Researcher: An arginine on a helix of the target, a DNA-binding MarR family transcriptional regulator, is held by both chains of this antibody Fv.

The target is MSDFDHTQIDDLIHSRIRLAVIAVLAGVDKAEFTFIRDRVKTTDGNLSTHLRKLEGRRYVAIEKRFDGRKPVTEVSLTDSGREAFERYLAHLESMLGAAQGRGQS

The starting Fv is VH: QVQLVQSGAEVKKPGASVKVSCKAFGYTFTDHDMHWVRQAPGQGLEWVGWINIAEGEINYAQKFQGRVTMTRDTSISTAYMELSRLRSDDTAVYYCAREDKLSFGMDIWGQGTMVTVSS VL: DIQMTQSPSSVSASVGDRVTIACRASESILIFFNWYQQRPGKAPQLLIYAAKFLQSGVPSRFSGSGSGTDFTLTINSLQPEDFATYYCQQDFSLPTTFGGGTKLEIK

Predicted structure:
């Protein structure tokens, strides 16, 4: 794909599952893994895979702690992730506008 | 020509299963995800589920969890939806619908497959 | 799940009229919102995506607006072929959800 033809949309965010995860996290300071899983209607394995992808770009932070003797995994959207999400939305709107207007210029 | 062609109408008894096919033409099948949507006679649209065609990842509406299976065969550009333990309120037209890569809109729909469940 | 509340459930109108259909999401869905048109006996067709962009081949008498939770479809100068059922949909998160539909009937 040439640089001119390449969309600059963030493909890490432009995913049904990862977008849903980011949207949940954008509305809270942090959320438990099981809350995210149930909200996005996915499995533990699938969510874990997508969270590792987001963590690899540092869009989310994953913390493990204990609530008594029970392990708890908590996830939060980082400042970098929040900024990337805002930029993603702006890029998406710009790209959709350009696609619609191609017959009018 | 971009289109989705679905298998023909089915009449089933309660407790049976149905498998609906959806063959894609005119585009790279693995570039677009697929939704399944149903519509009971005289009723609105109801989402059944979604499949990532490239990787096989799935997400089903909760009311169908445990009864629906969505698969695809990329070698023949075909998506499938199987619904088991059928009951009369599963009587509906079942659509496959392609998801646009950029907008996420369901931009191409199959013609629909009527599934009738009656004794 | 995100609930999509569509109103009115039906509209009677004449050719040449202007019609507005509303849809409200139970929580913010940003711009991840679509309109579909369904003629009797036919599959639905994408009409408007991302709240305001017309799908290819859709006449300019259709327009969409809104973001967040409140969305509108407007049809200026109704034509005979516009008498159909219209559905809104959020595609922000799975499960994606549809509004209950608005049946547009000839008066």
């Amino acid at each position: 794909m040439s640089d001119f033809d390449h969309t600059q949309i963030d493909d890490l965010i432009h995913s049904r599952i990862r977008l849903a995860v980011i949207a949940v996290l954008a509305g809270v300071d942090k959320a438990e893994f099981t809350f995210i899983r149930d909200r996005v209607k996915t499995t533990d394995g699938n969510l874990s895979t997508h969270l590792r992808k987001l963590e690899g770009r540092r869009y989310v932070a994953i913390e493990k702690r204990f609530d008594g003797r029970k392990p708890v995994t908590e996830v939060s959207l980082t400042d970098s992730g929040r900024e990337a999400f805002e930029r993603y939305l702006a890029h998406l709107e710009s790209m959709l506008g350009a696609a619609q207007g191609r017959g009018q210029s | 020509q971009v289109q989705l062609v679905q298998s023909g109408a089915e009449v089933k008894k309660p407790g049976a299963s149905v498998k609906v096919s959806c063959k894609a033409f005119g585009y790279t099948f693995t570039d677009h995800d697929m939704h399944w949507v149903r519509q009971a006679p005289g009723q609105g649209l109801e989402w059944v589920g979604w499949i990532n065609i490239a990787e096989g990842e799935i997400n089903y509406a909760q009311k169908f969890q445990g009864r629906v299976t969505m698969t695809r065969d990329t070698s023949i550009s075909t998506a499938y939806m199987e619904l088991s333990r059928l009951r009369s309120d599963d009587t509906a037209v079942y659509y496959c619908a392609r998801e646009d890569k950029l907008s996420f809109g369901m931009d191409i729909w199959g013609q629909g497959t009527m599934v009738t469940v009656s004794s | 799940d995100i609930q999509m509340t569509q109103s009115p459930s039906s509209v009677s109108a004449s050719v040449g009229d202007r019609v507005t259909i509303a849809c409200r999401a139970s929580e913010s869905i940003l711009i991840f919102f679509n309109w579909y048109q369904q003629r009797p006996g036919k599959a639905p067709q994408l009409l408007i995506y991302a709240a305001k962009f017309l799908q290819s081949g859709v006449p300019s008498r259709f327009s969409g607006s809104g973001s967040g939770t409140d969305f509108t479809l407007t049809i200026n100068s109704l034509q005979p072929e516009d008498f159909a059922t219209y559905y809104c949909q959020q595609d922000f998160s799975l499960p994606t959800t549809f509004g209950g539909g608005t049946k547009l009937e000839i008066k």

How is that arginine held?

Modeller: Target Arg16 forms a salt bridge with heavy Glu99 and lies against heavy Trp50, heavy Phe104 and light Leu94. All structures and binding effects here are a model's plausible estimates, not measurements. Heavy and light always denote the binder, numbered sequentially along each chain.

Researcher: Heavy S103Y replaces a CDR-H3 serine that grazes target Leu96. Which is predicted to bind more tightly, the mutant or the starting baseline?

Modeller: The baseline, by far. The mutant has no reliable pose; perhaps the loop lacks room for a ring here.

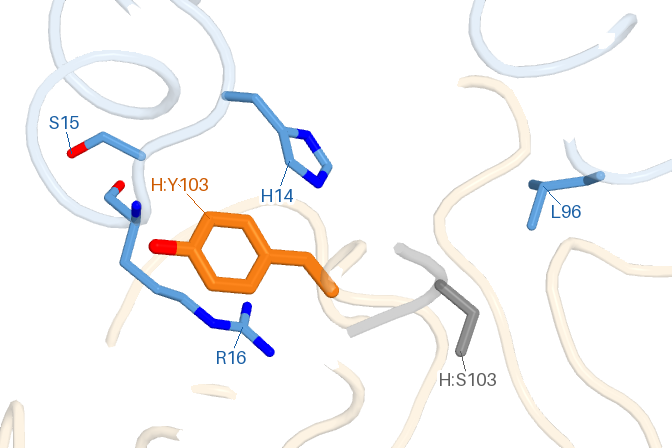
Heavy S103Y overlaid on the baseline pose, with the old side chain gray, the new orange, and target residues, including His14 and Leu96, blue. The close-ups each come from a single predicted structure, whose polar contacts are dashed; only those that persist from model to model count as bonds in the text.

Researcher: Light Phe32 contacts target Leu19, Leu89 and Leu92, and the light Asp91 backbone hydrogen-bonds to target Arg16. Do light F32Y and D91Y reduce predicted affinity?

Modeller: Yes, sharply, leaving no trustworthy complex. A hydroxyl among leucines or crowding beside the arginine could be responsible.

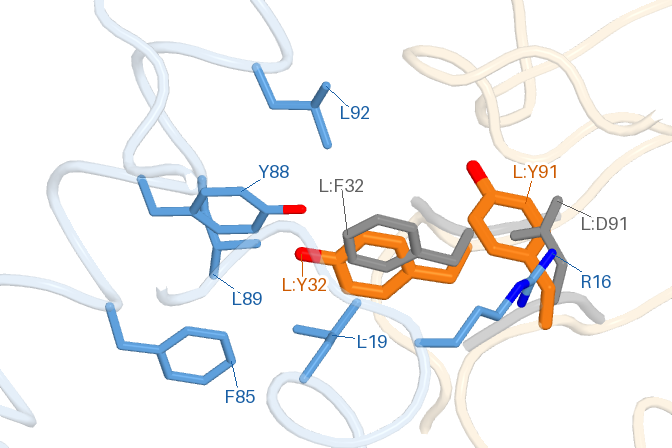
Light F32Y and D91Y overlaid on the baseline pose, near target Arg16, Leu19 and Leu89.

Researcher: Heavy S103T changes that same CDR-H3 serine, while heavy F104Y alters a ring against target His14 and Arg16. Would the pair be expected to mature affinity?

Modeller: No, it erodes predicted affinity. The placement is uncertain, so contacts cannot explain why such conservative replacements cost anything.

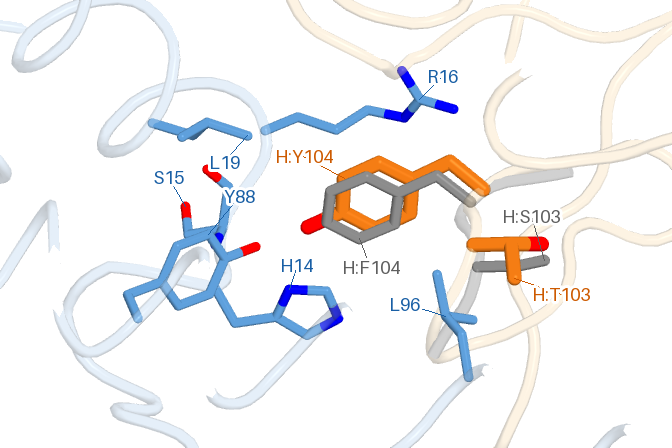
Heavy S103T and F104Y near target His14, Arg16 and Leu96.

Researcher: Heavy W50Y shrinks a ring beside target Arg16, and light F53M replaces one lying on target Leu96, Gly97 and Gln100. Does the model favor mutant or baseline?

Modeller: The baseline, strongly. No dependable pose emerges. Lost aromatic surface may matter, but neither replacement can be singled out.

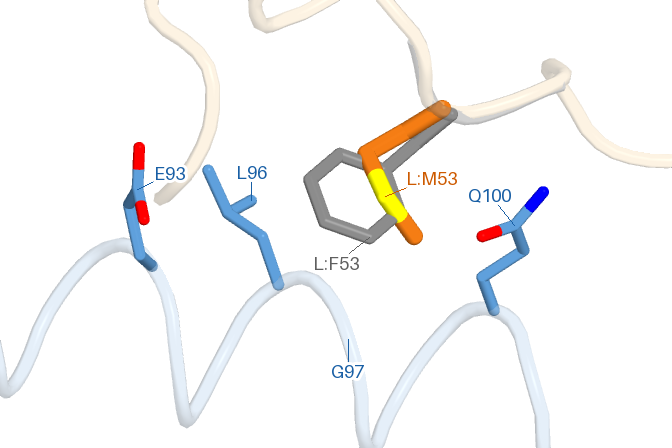
Light F53M overlaid on the baseline pose, near target Leu96, Gly97 and Gln100.

Researcher: Heavy W50M changes that tryptophan too, and light L30W replaces a leucine touching target Leu89. Do they lower modelled affinity?

Modeller: No, it stays about level, and the baseline is kept. Heavy Met50 only brushes target Arg16, while light Trp30 reaches target Ala23, Ala26 and Phe85. Light Ser56 gains a hydrogen bond to the target Gly103 backbone, and heavy Leu102 loses its backbone bond to target His14. Gains and losses may cancel.

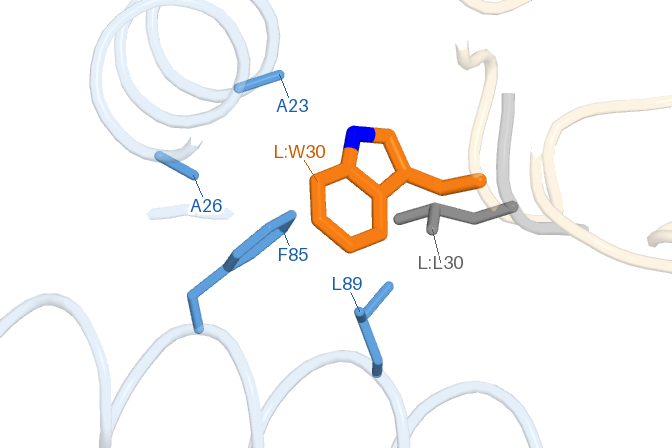
Light L30W with target Ala23, Ala26, Phe85 and Leu89.

Researcher: Heavy F104H changes the ring on target His14 and Arg16, and light Y49L replaces a framework tyrosine on target Leu96. Is this affinity maturation in the model?

Modeller: No, predicted affinity stays flat, and neither is kept. Heavy His104 still lies against target Arg16 but loses its backbone bond there and its His14 contact. Light Leu49 hardly reaches target Leu96, and light Asp91 loses its backbone bond. New packing and a backbone bond from light Leu54 to target Gln100 may compensate.

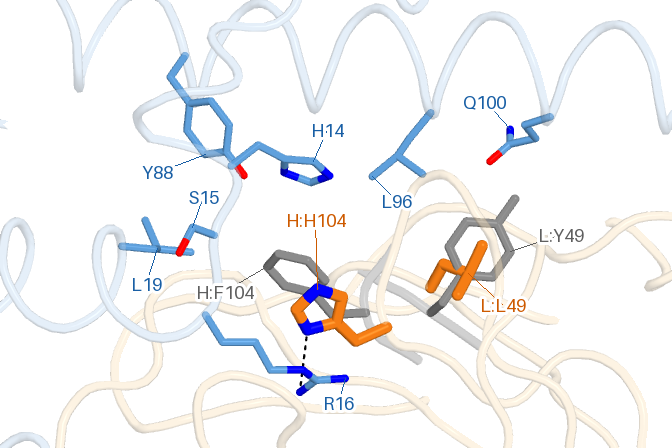
Heavy F104H and light Y49L near target His14, Arg16 and Leu96.

Researcher: Pair heavy F104H with light D91W, changing two residues whose backbones bond to target Arg16. Which has the tighter computed binding, mutant or baseline?

Modeller: The baseline, by a wide margin, and the mutant finds no convincing pose. Since the histidine is tolerated in another pairing, suspicion falls on the tryptophan, which may crowd the arginine.

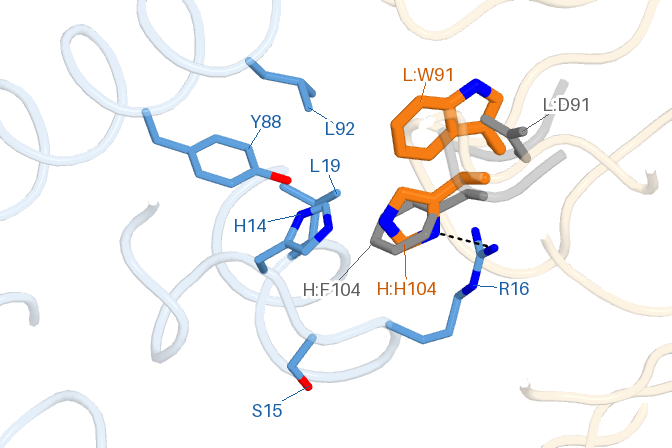
Heavy F104H and light D91W near target Arg16, Leu19 and Tyr88.

Researcher: Heavy S103M lengthens the serine that skims target Leu96. Does it reduce expected affinity?

Modeller: Yes, greatly, with no settled pose. Flexible methionine fares like tyrosine, suggesting that this position needs a small side chain.

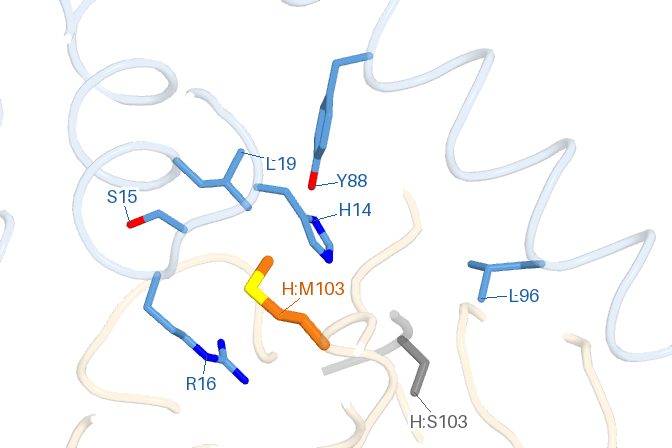
Heavy S103M overlaid on the baseline pose, near target His14, Tyr88 and Leu96.

Researcher: Heavy Leu102 nestles against target Leu92, Met95 and Leu96, with a backbone bond to target His14. Would heavy L102G mature predicted affinity?

Modeller: No, it erodes it severely, and the modelled complex is unreliable. Glycine probably empties a hydrophobic contact and loosens CDR-H3.

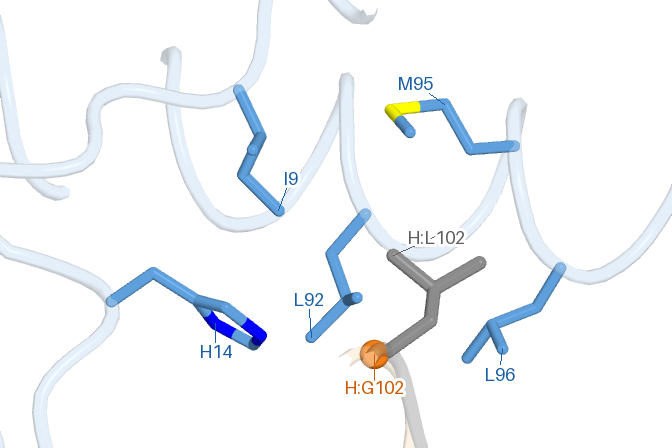
Heavy L102G overlaid on the baseline pose, near target Leu92, Met95 and Leu96.

Researcher: Light F53S removes the ring over target Leu96, Gly97 and Gln100, while light F92Y alters one on target Ala23. Which should bind more tightly, mutant or baseline?

Modeller: The baseline is predicted to be far tighter. Without a credible mutant pose, lost packing and a buried hydroxyl both remain possible causes.

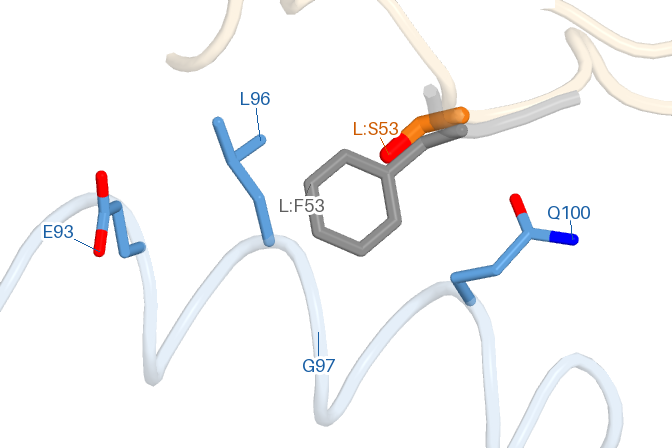
Light F53S beside target Leu96, Gly97 and Gln100.

Researcher: Heavy W50D and F104Y change two rings flanking target Arg16, the second also touching target His14. Do they reduce predicted affinity?

Modeller: Yes, they lower it, and the mutant's position on the target is doubtful. An aspartate might seem a natural partner for arginine, but it may be too short to reach. The tyrosine could equally be at fault, since it also appears in the unfavorable pairing with heavy S103T.

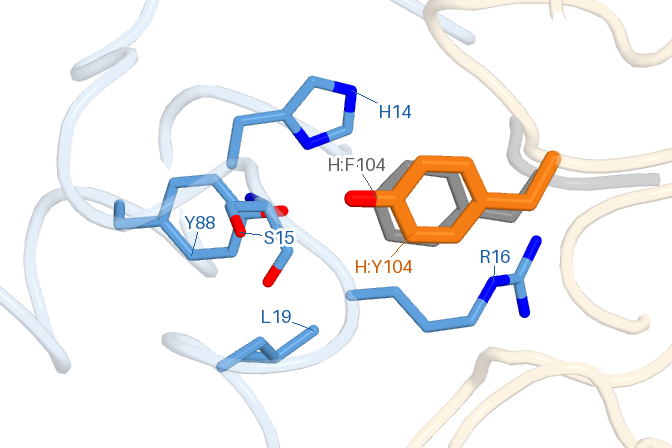
Heavy F104Y near target His14, Arg16, Leu19 and Tyr88.

Researcher: Light F53Y adds a hydroxyl to the CDR-L2 ring over target Leu96, and light S93F replaces a CDR-L3 serine scarcely touching target Ala20. Would they count as affinity-maturing?

Modeller: Yes, predicted affinity rises greatly, and this mutant becomes the baseline. Light Tyr53 keeps the old contacts, leans on target Glu93 and hydrogen-bonds to its backbone. Light Phe93 covers target Ala20, Ala23, Val24 and Arg39, while light Phe92 gains target Leu19. Burying this largely nonpolar surface plausibly helps, though the pair alone cannot tell us which replacement matters more.

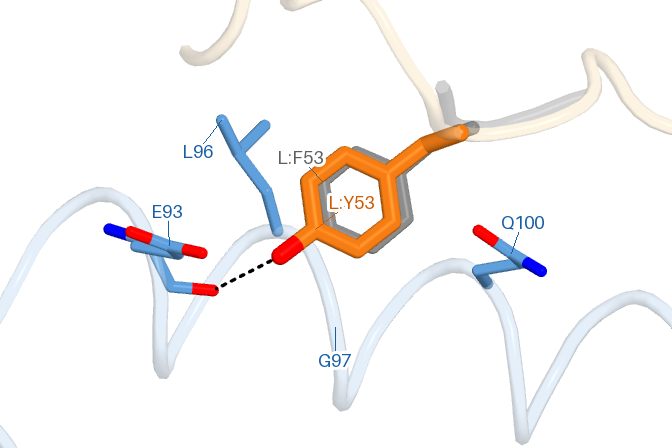
Light F53Y beside target Glu93, Leu96, Gly97 and Gln100.

Researcher: Light Y53F takes away the hydroxyl bonded to the target Glu93 backbone, leaving light Phe93 in place. Which is predicted to bind more tightly, this mutant or the new baseline?

Modeller: Neither; they look equivalent, and the baseline keeps its tyrosine. Light Phe53 loses target Glu93 but still rests on target Leu96, Gly97 and Gln100. The hydrogen bond seems to add little, perhaps because water can satisfy the same groups. That points to light S93F as the main source of the preceding gain.

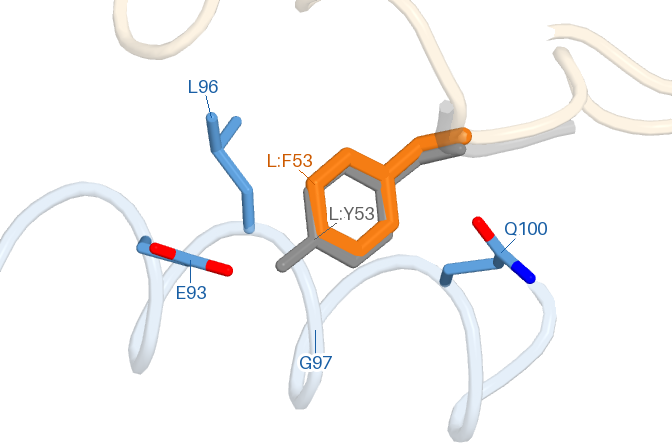
Light Y53F beside target Glu93, Leu96, Gly97 and Gln100.

Researcher: Heavy Glu57 in CDR-H2 hydrogen-bonds to target Asn46, and light Leu94 in CDR-L3 lies along target Arg16. Do heavy E57Y and light L94Y reduce modelled affinity?

Modeller: Yes, they reduce it, so the baseline stands. Heavy Tyr57 finds no lasting contact with the target. Light Tyr94 still touches target Arg16, but heavy Trp50 no longer does. The cost may come from the missing hydrogen bond, from a bulkier ring disturbing the arginine's surroundings, or from both.

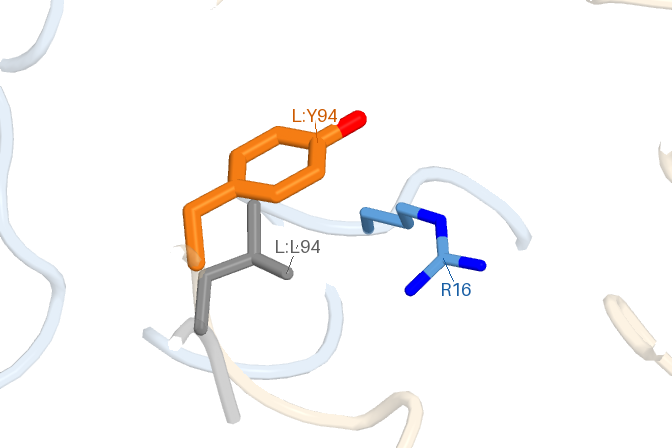
Light L94Y next to target Arg16.

Researcher: Light F92L swaps the CDR-L3 ring on target Leu19 and Ala23 for a smaller, branched side chain. Would that be considered affinity maturation?

Modeller: Yes, it improves predicted affinity and joins the baseline. Light Leu92 holds the same partners, and heavy Phe104 now reaches target Leu19 as well. Leucine presumably keeps the patch nonpolar while letting the neighboring side chains settle more closely around it.

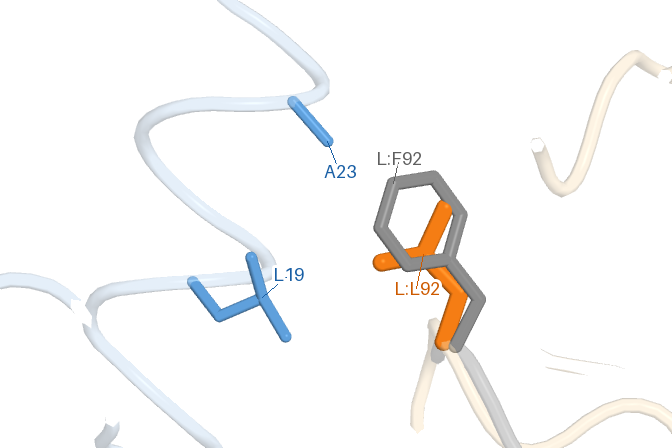
Light F92L against target Leu19 and Ala23.

Researcher: Heavy N59H replaces a CDR-H2 asparagine bonded to the target Lys41 backbone, and light T96L replaces a CDR-L3 threonine with no consistent target contact. Which has the tighter computed binding, mutant or baseline?

Modeller: The mutant, and both replacements are carried forward. Heavy His59 trades the hydrogen bond for contact with target Ile17 and Thr42. Light Leu96 meets target Arg16, and light Asp91 gains a salt bridge to that arginine. A more enclosed, nonpolar setting could strengthen the charge pairing, but the two replacements' contributions cannot be separated.

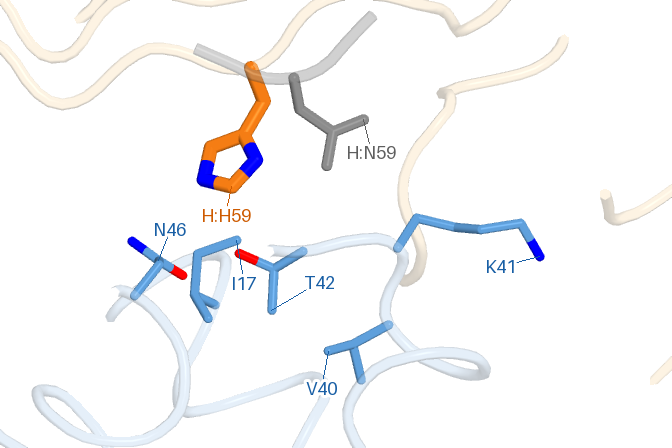
Heavy N59H near target Ile17, Lys41 and Thr42.

Researcher: Heavy L102G removes the side chain against target Leu92, Met95 and Leu96, while light L92D puts an acid in place of the leucine on target Leu19 and Ala23. Do they reduce expected affinity?

Modeller: Yes, drastically, and no believable pose remains. The glycine is already very costly alone in the starting Fv, so it may explain the loss. A charge on a nonpolar patch is probably unfavorable too, though this mutant cannot establish that.

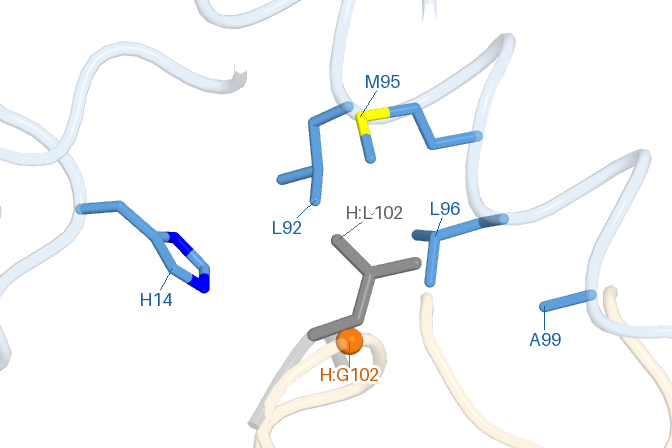
Heavy L102G overlaid on the baseline pose, near target His14, Leu92, Met95 and Leu96.

Researcher: Which design ranks highest overall?

Modeller: The baseline carrying heavy N59H and light F53Y, F92L, S93F and T96L. It is predicted to bind far better than the starting Fv, and its interface is modelled with confidence.

Its sequence is VH: QVQLVQSGAEVKKPGASVKVSCKAFGYTFTDHDMHWVRQAPGQGLEWVGWINIAEGEIHYAQKFQGRVTMTRDTSISTAYMELSRLRSDDTAVYYCAREDKLSFGMDIWGQGTMVTVSS VL: DIQMTQSPSSVSASVGDRVTIACRASESILIFFNWYQQRPGKAPQLLIYAAKYLQSGVPSRFSGSGSGTDFTLTINSLQPEDFATYYCQQDLFLPLTFGGGTKLEIK

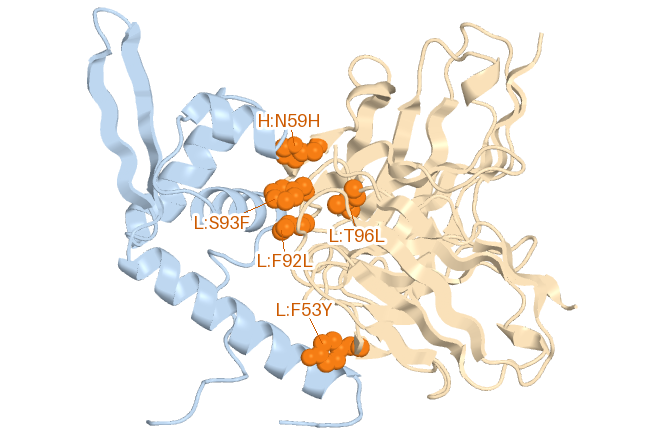
The whole final complex, with the target pale blue, the binder pale orange, and side chains that differ from the start as orange spheres.

Researcher: What does this target want from a binder?

Modeller: The predictions favor enclosing target Arg16, with acids at heavy 99 and light 91 to meet its charge, and heavy Trp50, heavy Phe104, light Leu94 and light Leu96 as walls. Nearby, heavy Glu57 supplies hydrogen bonds and heavy His59 adds packing.

They also favor nonpolar cover for the target's helices: leucine at heavy 102, phenylalanine at light 32 and especially light 93, and leucine over phenylalanine at light 92. At light 53, phenylalanine and tyrosine serve about equally.

They argue against enlarging heavy Ser103 or stripping heavy Leu102 to glycine. More tentatively, since the evidence comes from paired replacements, they disfavor large rings at light 91, losing the ring at light 53, an acid at light 92 or heavy 50, and tyrosine at light 32, light 92, heavy 57 or heavy 104.